Nanobody mutations at the TonB C-terminal domain of a Verrucomicrobiae protein

The binder, a nanobody, covers a surface with three neighboring parts: the target strand from Thr104 to Thr110, the proline-rich stretch running from Ala25 to Pro31, and the loop that includes Phe12, Asp18, Pro19 and Leu20. Much of this surface is greasy, but charge is present too, notably on target Glu27 and Lys34. The target is a TonB C-terminal domain-containing protein. TonB-type domains generally help pass energy from the inner membrane to transporters in the outer membrane.

In the starting complex, the nanobody's CDR3 lay across the proline stretch and the strand, while CDR1 and CDR2 reached the strand's far end and nearby residues. Structures and outcomes alike were computed, not measured: each effect came from comparing how a structure prediction model scored the interfaces. Whether any of these designs really binds is unknown. Residues are numbered sequentially along each chain, not by an antibody scheme.

Target sequence: MDIPRFGRRGKFSDDEDDPLGAGDAAEPPVPTLKTQPIYPSALLKKSIGGKVLVTAVVNVSGQVVKATIKQSSGQNDLDKAAVQAVLKWKFKPGKKNGKPVQATCLIPYTFEVKKN

Starting nanobody sequence: QVQLVESGGGLVQAGGSLRLACIASGRTSNLAVMAWFRQAPGKEREFVAAILLFGRKTYYGESVKGRFTISRDNAKNTVYLQMNRLKPEDTAVYFCAAADWFFGLPSVPKRYEFWGQGTQVTVSS

1. The first mutant combined G104T and E113G, both in CDR3. Binder Gly104 had made only slight contact with target Leu20, while binder Glu113 formed a salt bridge with target Lys34. G104T with E113G: a worse binder, by prediction, so the starting design remained the running best. Thr104 gained a hydrogen bond to target Asp18, but Gly113 made no steady contact with the target. Losing the charge pair with Lys34 may have contributed, though the two mutations were never separated and the binder's modelled placement also shifted.

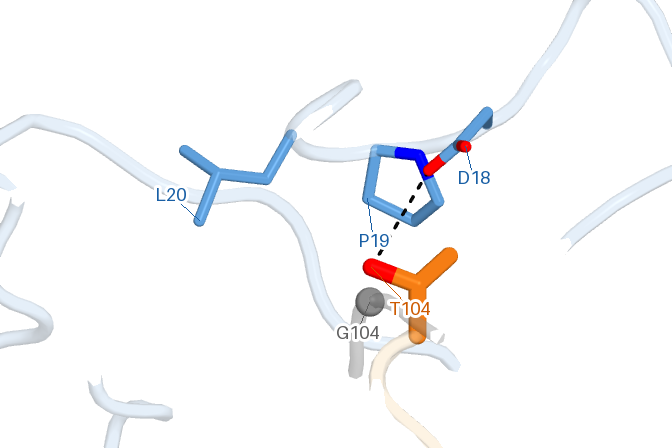
Close-up of G104T, with target residues Asp18, Pro19 and Leu20 in blue, the old side chain in gray and the new one in orange. Dashes in these pictures mark polar contacts in a single prediction; the discussion ignores those that don't recur across predictions.

2. The next mutant carried R111Y, near the end of CDR3, where binder Arg111 rested against target Pro28. Per the model, binding after R111Y moved upward relative to the running best, and the mutation was carried forward. Tyr111 stayed on target Pro28, and binder Val108 now reached the same proline. A likely reason is that an aromatic ring suits a proline surface better than a charged, flexible arginine does.

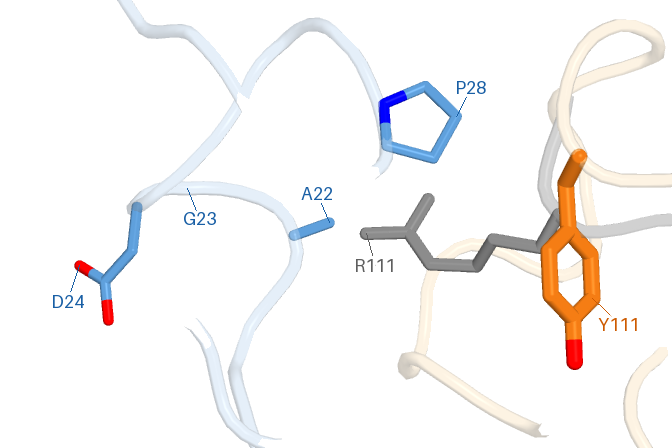
Close-up of R111Y beside target residues Ala22, Gly23, Asp24 and Pro28.

3. F102W and F103W were made together in the middle of CDR3. Binder Phe102 touched target Pro19 and Leu106, and its backbone was hydrogen-bonded to the backbone of Leu106. Binder Phe103 lay against target Pro28, Pro29, Ala103 and Cys105. Swap in F102W and F103W and the binder ended up, by prediction, a stronger binder; the pair joined the running best. Trp102 kept the backbone hydrogen bond and its contact with Leu106, while Trp103 now covered target Ala26, Glu27, Pro28 and Pro29. The larger aromatic surface of tryptophan probably helped, but this mutant could not divide the credit between the two positions.

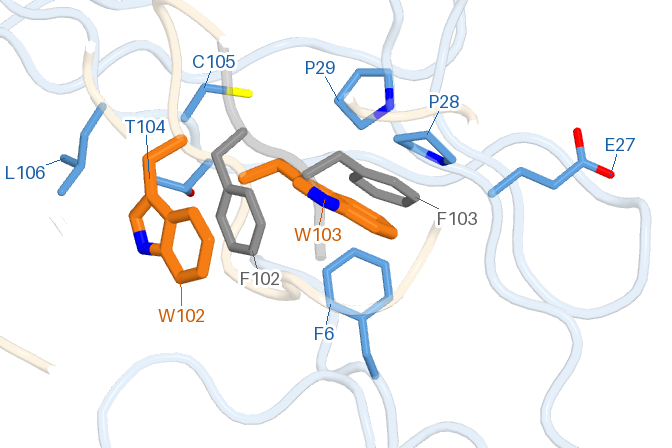
Close-up of F102W and F103W with target residues Phe6, Glu27, Pro28, Pro29, Thr104, Cys105 and Leu106.

4. S29E changed a CDR1 residue at the end of the target strand. Binder Ser29 packed against target Thr110 and held it with a hydrogen bond from its own backbone. S29E: no change in predicted binding, to within the model's resolution, and the running best stood. Glu29 kept both interactions with Thr110. Since the hydrogen bond belongs to the binder's backbone, it plausibly survives a change of side chain, even one that adds a negative charge.

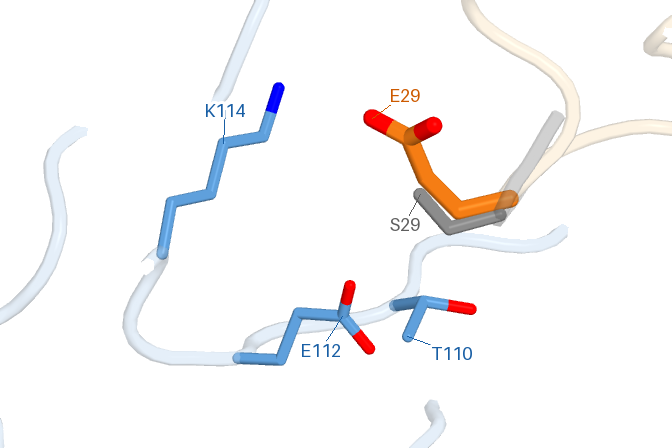
Close-up of S29E near target residues Thr110, Glu112 and Lys114.

5. K110E reversed a charge in the later part of CDR3, where binder Lys110 made only light contact with target Glu27 and Pro28. Per the model, binding after K110E moved neither up nor down to any clear degree, so the mutation was not kept. Glu110 turned up against target Met1 instead. The lysine's light contacts had given it little to lose, which may be why reversing its charge mattered so little.

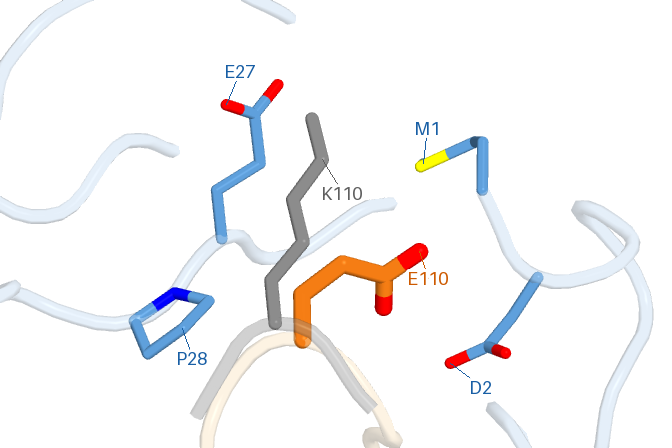
Close-up of K110E with target residues Met1, Asp2, Glu27 and Pro28.

6. W101Y affected a CDR3 residue just before the two new tryptophans. Binder Trp101 lay against target Pro31 and Cys105. Swap in W101Y and the binder ended up, in the model's estimate, a stronger binder, and Tyr101 entered the running best. Tyr101 packed against target Pro29, Pro31, Phe91 and Cys105, and its side chain formed a hydrogen bond to the backbone of Pro29. The likely advantage is that tyrosine combines an aromatic ring with a polar hydroxyl, so it could keep the greasy contacts and add a polar one.

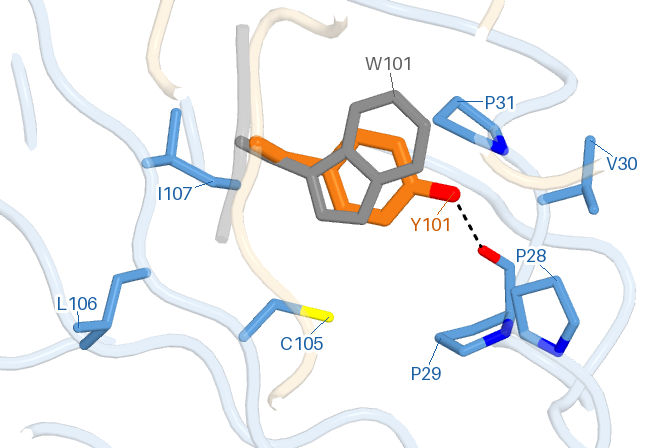
Close-up of W101Y among target residues Pro28, Pro29, Val30, Pro31, Cys105, Leu106 and Ile107.

7. N30S shortened a CDR1 side chain. Binder Asn30 had hydrogen-bonded to target Gln36 and to the backbone of Thr110, and it also packed against target Tyr109. N30S: no real change in binding, as predicted, and Asn30 stayed in the running best. Ser30 made only faint contact with target Gln36, Pro108 and Tyr109, and the neighboring Ser29 lost its packing on Thr110. The contacts alone would have suggested a cost, so they do not explain the result; the asparagine's hydrogen bonds may simply count for little here.

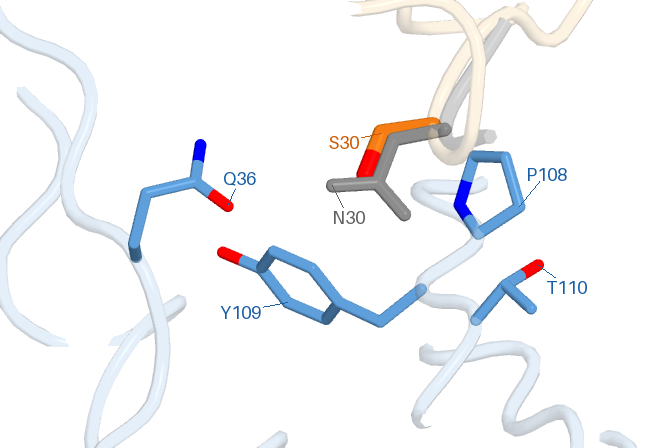
Close-up of N30S with target residues Gln36, Pro108, Tyr109 and Thr110.

8. W103M replaced one of the CDR3 tryptophans on its own. Binder Trp103 covered target Ala25, Ala26, Glu27, Pro28 and Pro29. Per the model, binding after W103M moved downward relative to the running best, and tryptophan was retained. Met103 still reached target Pro28 and Pro29 and picked up Cys105, but it lost Ala25, Ala26 and Glu27. Methionine is greasy but smaller and not aromatic, so it probably could not cover as much of the proline-rich stretch.

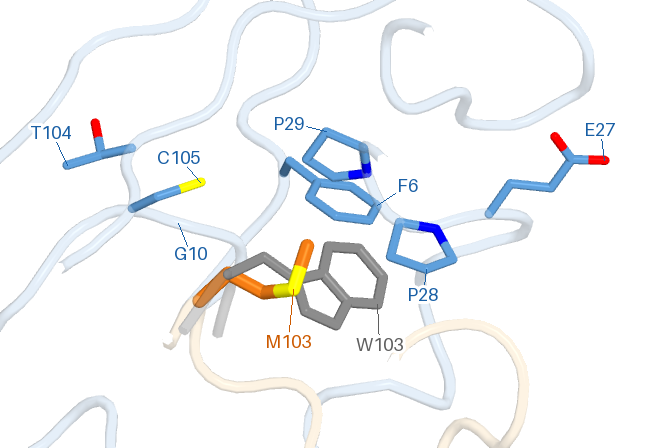
Close-up of W103M with target residues Phe6, Gly10, Glu27, Pro28, Pro29, Thr104 and Cys105.

9. F54A cut back a CDR2 side chain. Binder Phe54 sat against target Leu53 and Leu106, both hydrophobic. Swap in F54A and the binder ended up, on prediction, binding much like the running best, which was left unchanged. Ala54 only grazed target Leu53. Losing a whole aromatic ring at so little predicted cost suggests that this contact contributed little to the modelled binding.

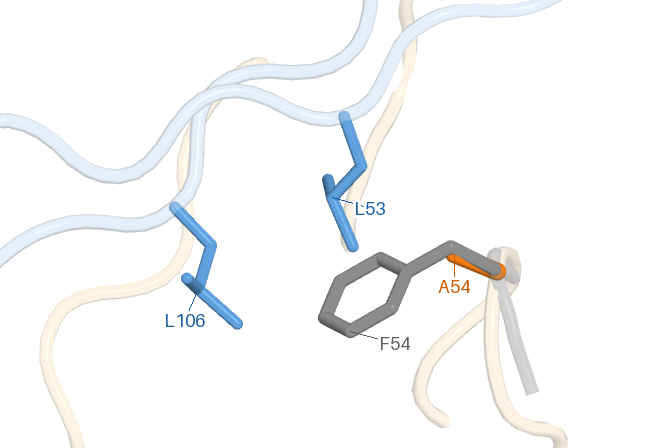
Close-up of F54A beside target residues Leu53 and Leu106.

10. D100V removed a negative charge at the start of the CDR3 contact region. Binder Asp100 packed against target Lys34 and formed a salt bridge with it. D100V: about the same predicted binding, so Asp100 stayed. Val100 made only loose contact with target Lys34, Trp89, Ile107 and Pro108. An uncharged valine cannot replace the salt bridge, yet its loss was tolerated, perhaps because binder Glu113 also pairs with Lys34 in the running best.

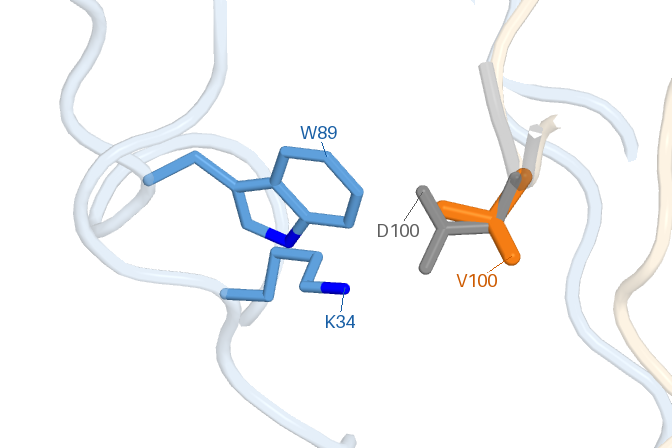
Close-up of D100V with target residues Lys34 and Trp89.

11. W102L tested the other CDR3 tryptophan alone. Binder Trp102 packed against target Leu20 and Leu106, with a hydrogen bond between its backbone and that of Leu106. Per the model, binding after W102L moved downward, and the running best kept its tryptophan. Leu102 preserved the backbone hydrogen bond and the contact with Leu106 but lost Leu20. Leucine is hydrophobic yet smaller and not aromatic, so the lost surface is a plausible reason. The modelled placement also shifted, and contacts elsewhere were rearranged.

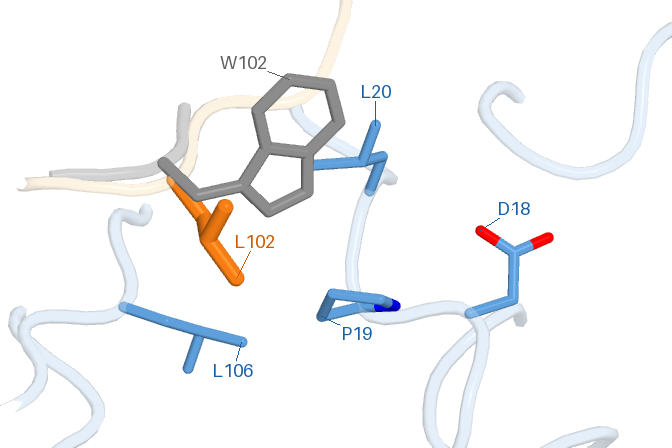
Close-up of W102L with target residues Asp18, Pro19, Leu20 and Leu106.

12. N30V in CDR1 was combined with Y59V in CDR2. Binder Asn30 held target Gln36 and the backbone of Thr110 through hydrogen bonds and packed on Tyr109; binder Tyr59 lay loosely near target Phe12, Ser13, Asp18 and Pro19. Swap in N30V and Y59V and the binder ended up a far weaker binder, according to the prediction, and neither mutation was kept. Val30 packed on target Pro108 and Val59 on Phe6, while binder Ser29 lost its contacts with Thr110, including the backbone hydrogen bond. Valine cannot make the asparagine's side-chain hydrogen bonds, but N30S had lost those without a clear penalty. The cause therefore remains unresolved between the two mutations and the shifted placement.

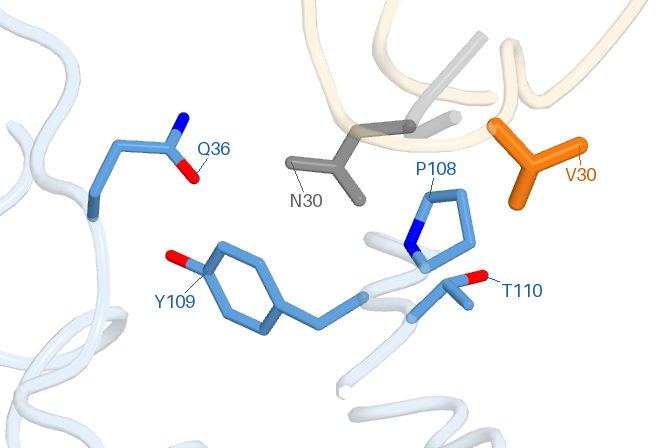
Close-up of N30V with target residues Gln36, Pro108, Tyr109 and Thr110.

13. L105Y and K110G were paired in CDR3. Binder Leu105 packed against target Phe12, while binder Lys110 formed a salt bridge with target Glu27 and lay on Pro28. L105Y with K110G: no clear change in predicted binding, and the running best was not altered. Tyr105 moved to target Pro19 and Ala22, whereas Gly110 only brushed Pro28. Glycine has no side chain to hold the salt bridge, so the new tyrosine contacts may have offset that loss, or neither change may have mattered much.

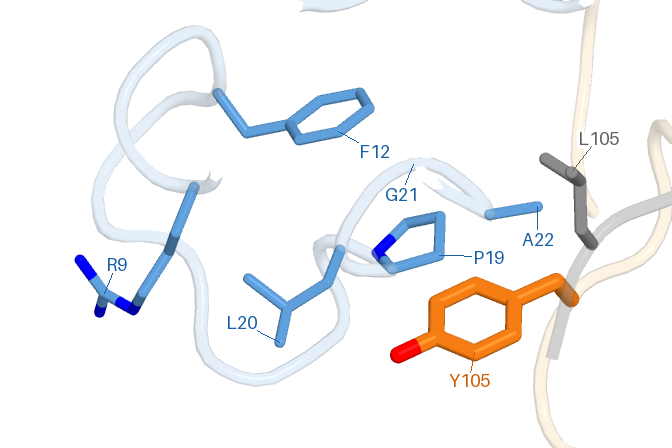
Close-up of L105Y with target residues Arg9, Phe12, Pro19, Leu20, Gly21 and Ala22.

14. W102F and W103F put phenylalanine at both CDR3 tryptophan positions, now with Tyr101 alongside. Binder Trp102 touched target Leu20 and Leu106; binder Trp103 covered target Ala25 through Pro29. Per the model, binding after W102F and W103F moved downward relative to the running best, so both tryptophans stayed. Phe102 kept its backbone hydrogen bond to Leu106 but lost Leu20, and Phe103 shifted onto target Pro28, Pro29, Ala103 and Cys105. Phenylalanine is aromatic but smaller, which suggests that size matters here as well as aromaticity. The pair does not show which position cost more.

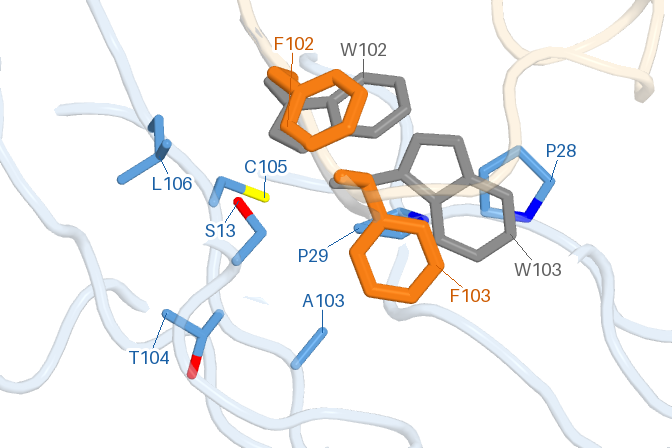
Close-up of W102F and W103F with target residues Ser13, Pro28, Pro29, Ala103, Thr104, Cys105 and Leu106.

15. V108L and Y111R changed two CDR3 residues that both rested on target Pro28. Swap in V108L and Y111R and the binder ended up, as modelled, a weaker binder, and the running best held. Leu108 made only slight contact with target Ala26 and Pro28, while Arg111 still packed on Pro28. Exchanging an aromatic ring for a charged chain at position 111 probably hurt, in keeping with the earlier R111Y result, but the share due to V108L is unknown.

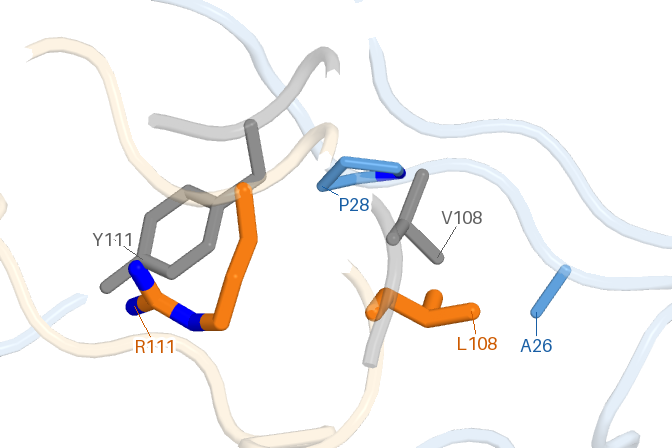
Close-up of V108L and Y111R with target residues Ala26 and Pro28.

16. L52V and Y59S trimmed two CDR2 side chains. Binder Leu52 packed against target Pro19, and binder Tyr59 made loose contact with target Phe12, Ser13, Asp18 and Pro19. L52V with Y59S: predicted binding about the same, and neither mutation was adopted. Neither Val52 nor Ser59 kept a steady contact with the target, although binder Phe54 gained one with Pro108. Both new side chains are smaller, which fits the lost contacts, and those contacts seem to have carried little predicted weight.

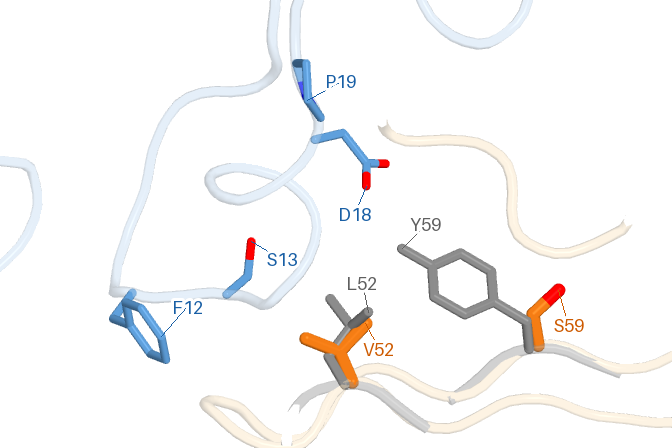
Close-up of L52V and Y59S with target residues Phe12, Ser13, Asp18 and Pro19.

17. F54L returned to the CDR2 position that faces target Leu53 and Leu106, both of which binder Phe54 contacted. Per the model, binding after F54L moved neither up nor down appreciably, and Phe54 remained. Leu54 kept both contacts and added target Pro108. Leucine is also hydrophobic, so it plausibly serves as well as phenylalanine on this greasy patch.

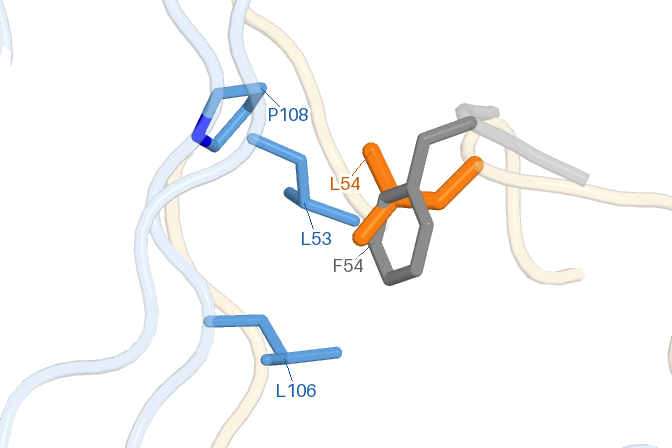
Close-up of F54L with target residues Leu53, Leu106 and Pro108.

The overall best was therefore the mutant that first carried W101Y, which also contained R111Y, F102W and F103W. It was predicted to bind far better than the starting design, and the model was confident in its interface.

Final nanobody sequence: QVQLVESGGGLVQAGGSLRLACIASGRTSNLAVMAWFRQAPGKEREFVAAILLFGRKTYYGESVKGRFTISRDNAKNTVYLQMNRLKPEDTAVYFCAAADYWWGLPSVPKYYEFWGQGTQVTVSS

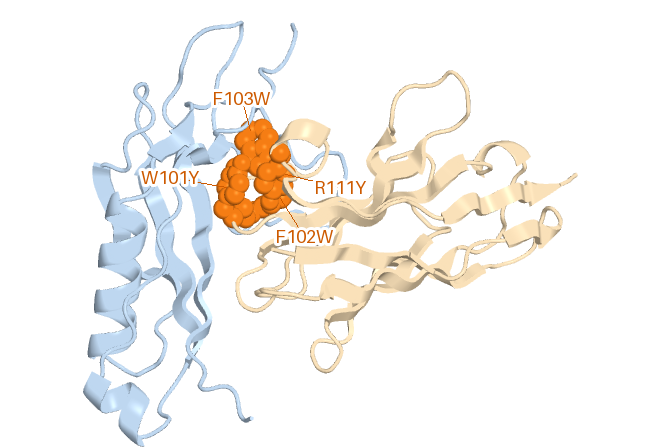
The whole final complex, with the target in pale blue, the binder in pale orange, and the side chains that differ from the start shown as orange spheres.

What this target wants from a binder, as far as the predictions go, is a CDR3 rich in aromatic residues. Binder positions 102 and 103 favored tryptophan: leucine at 102 and methionine at 103 each did worse alone, and phenylalanine at both did worse as a pair. Trp102 serves target Leu20 and Leu106, while Trp103 spreads over Ala25 to Pro29. Position 101 favored tyrosine over tryptophan, probably because it joins ring contacts to a hydrogen bond with the backbone of Pro29. Position 111 favored tyrosine over arginine against Pro28, clearly in the single mutation and consistently in the later pair.

Other positions were more forgiving. Binder position 54 accepted alanine or leucine, 29 accepted glutamate, 30 accepted serine, and 100 accepted valine despite the lost salt bridge. Position 110 accepted glutamate alone and glycine alongside L105Y, so its salt bridge with target Glu27 looks dispensable.

The predictions favor keeping the broad aromatic side chains of CDR3 and avoiding smaller replacements at 102 and 103. They also advise against combining N30V with Y59V, or G104T with E113G, although neither pair reveals which mutation was responsible. A lost contact was not a reliable warning by itself: several disappeared with little predicted effect.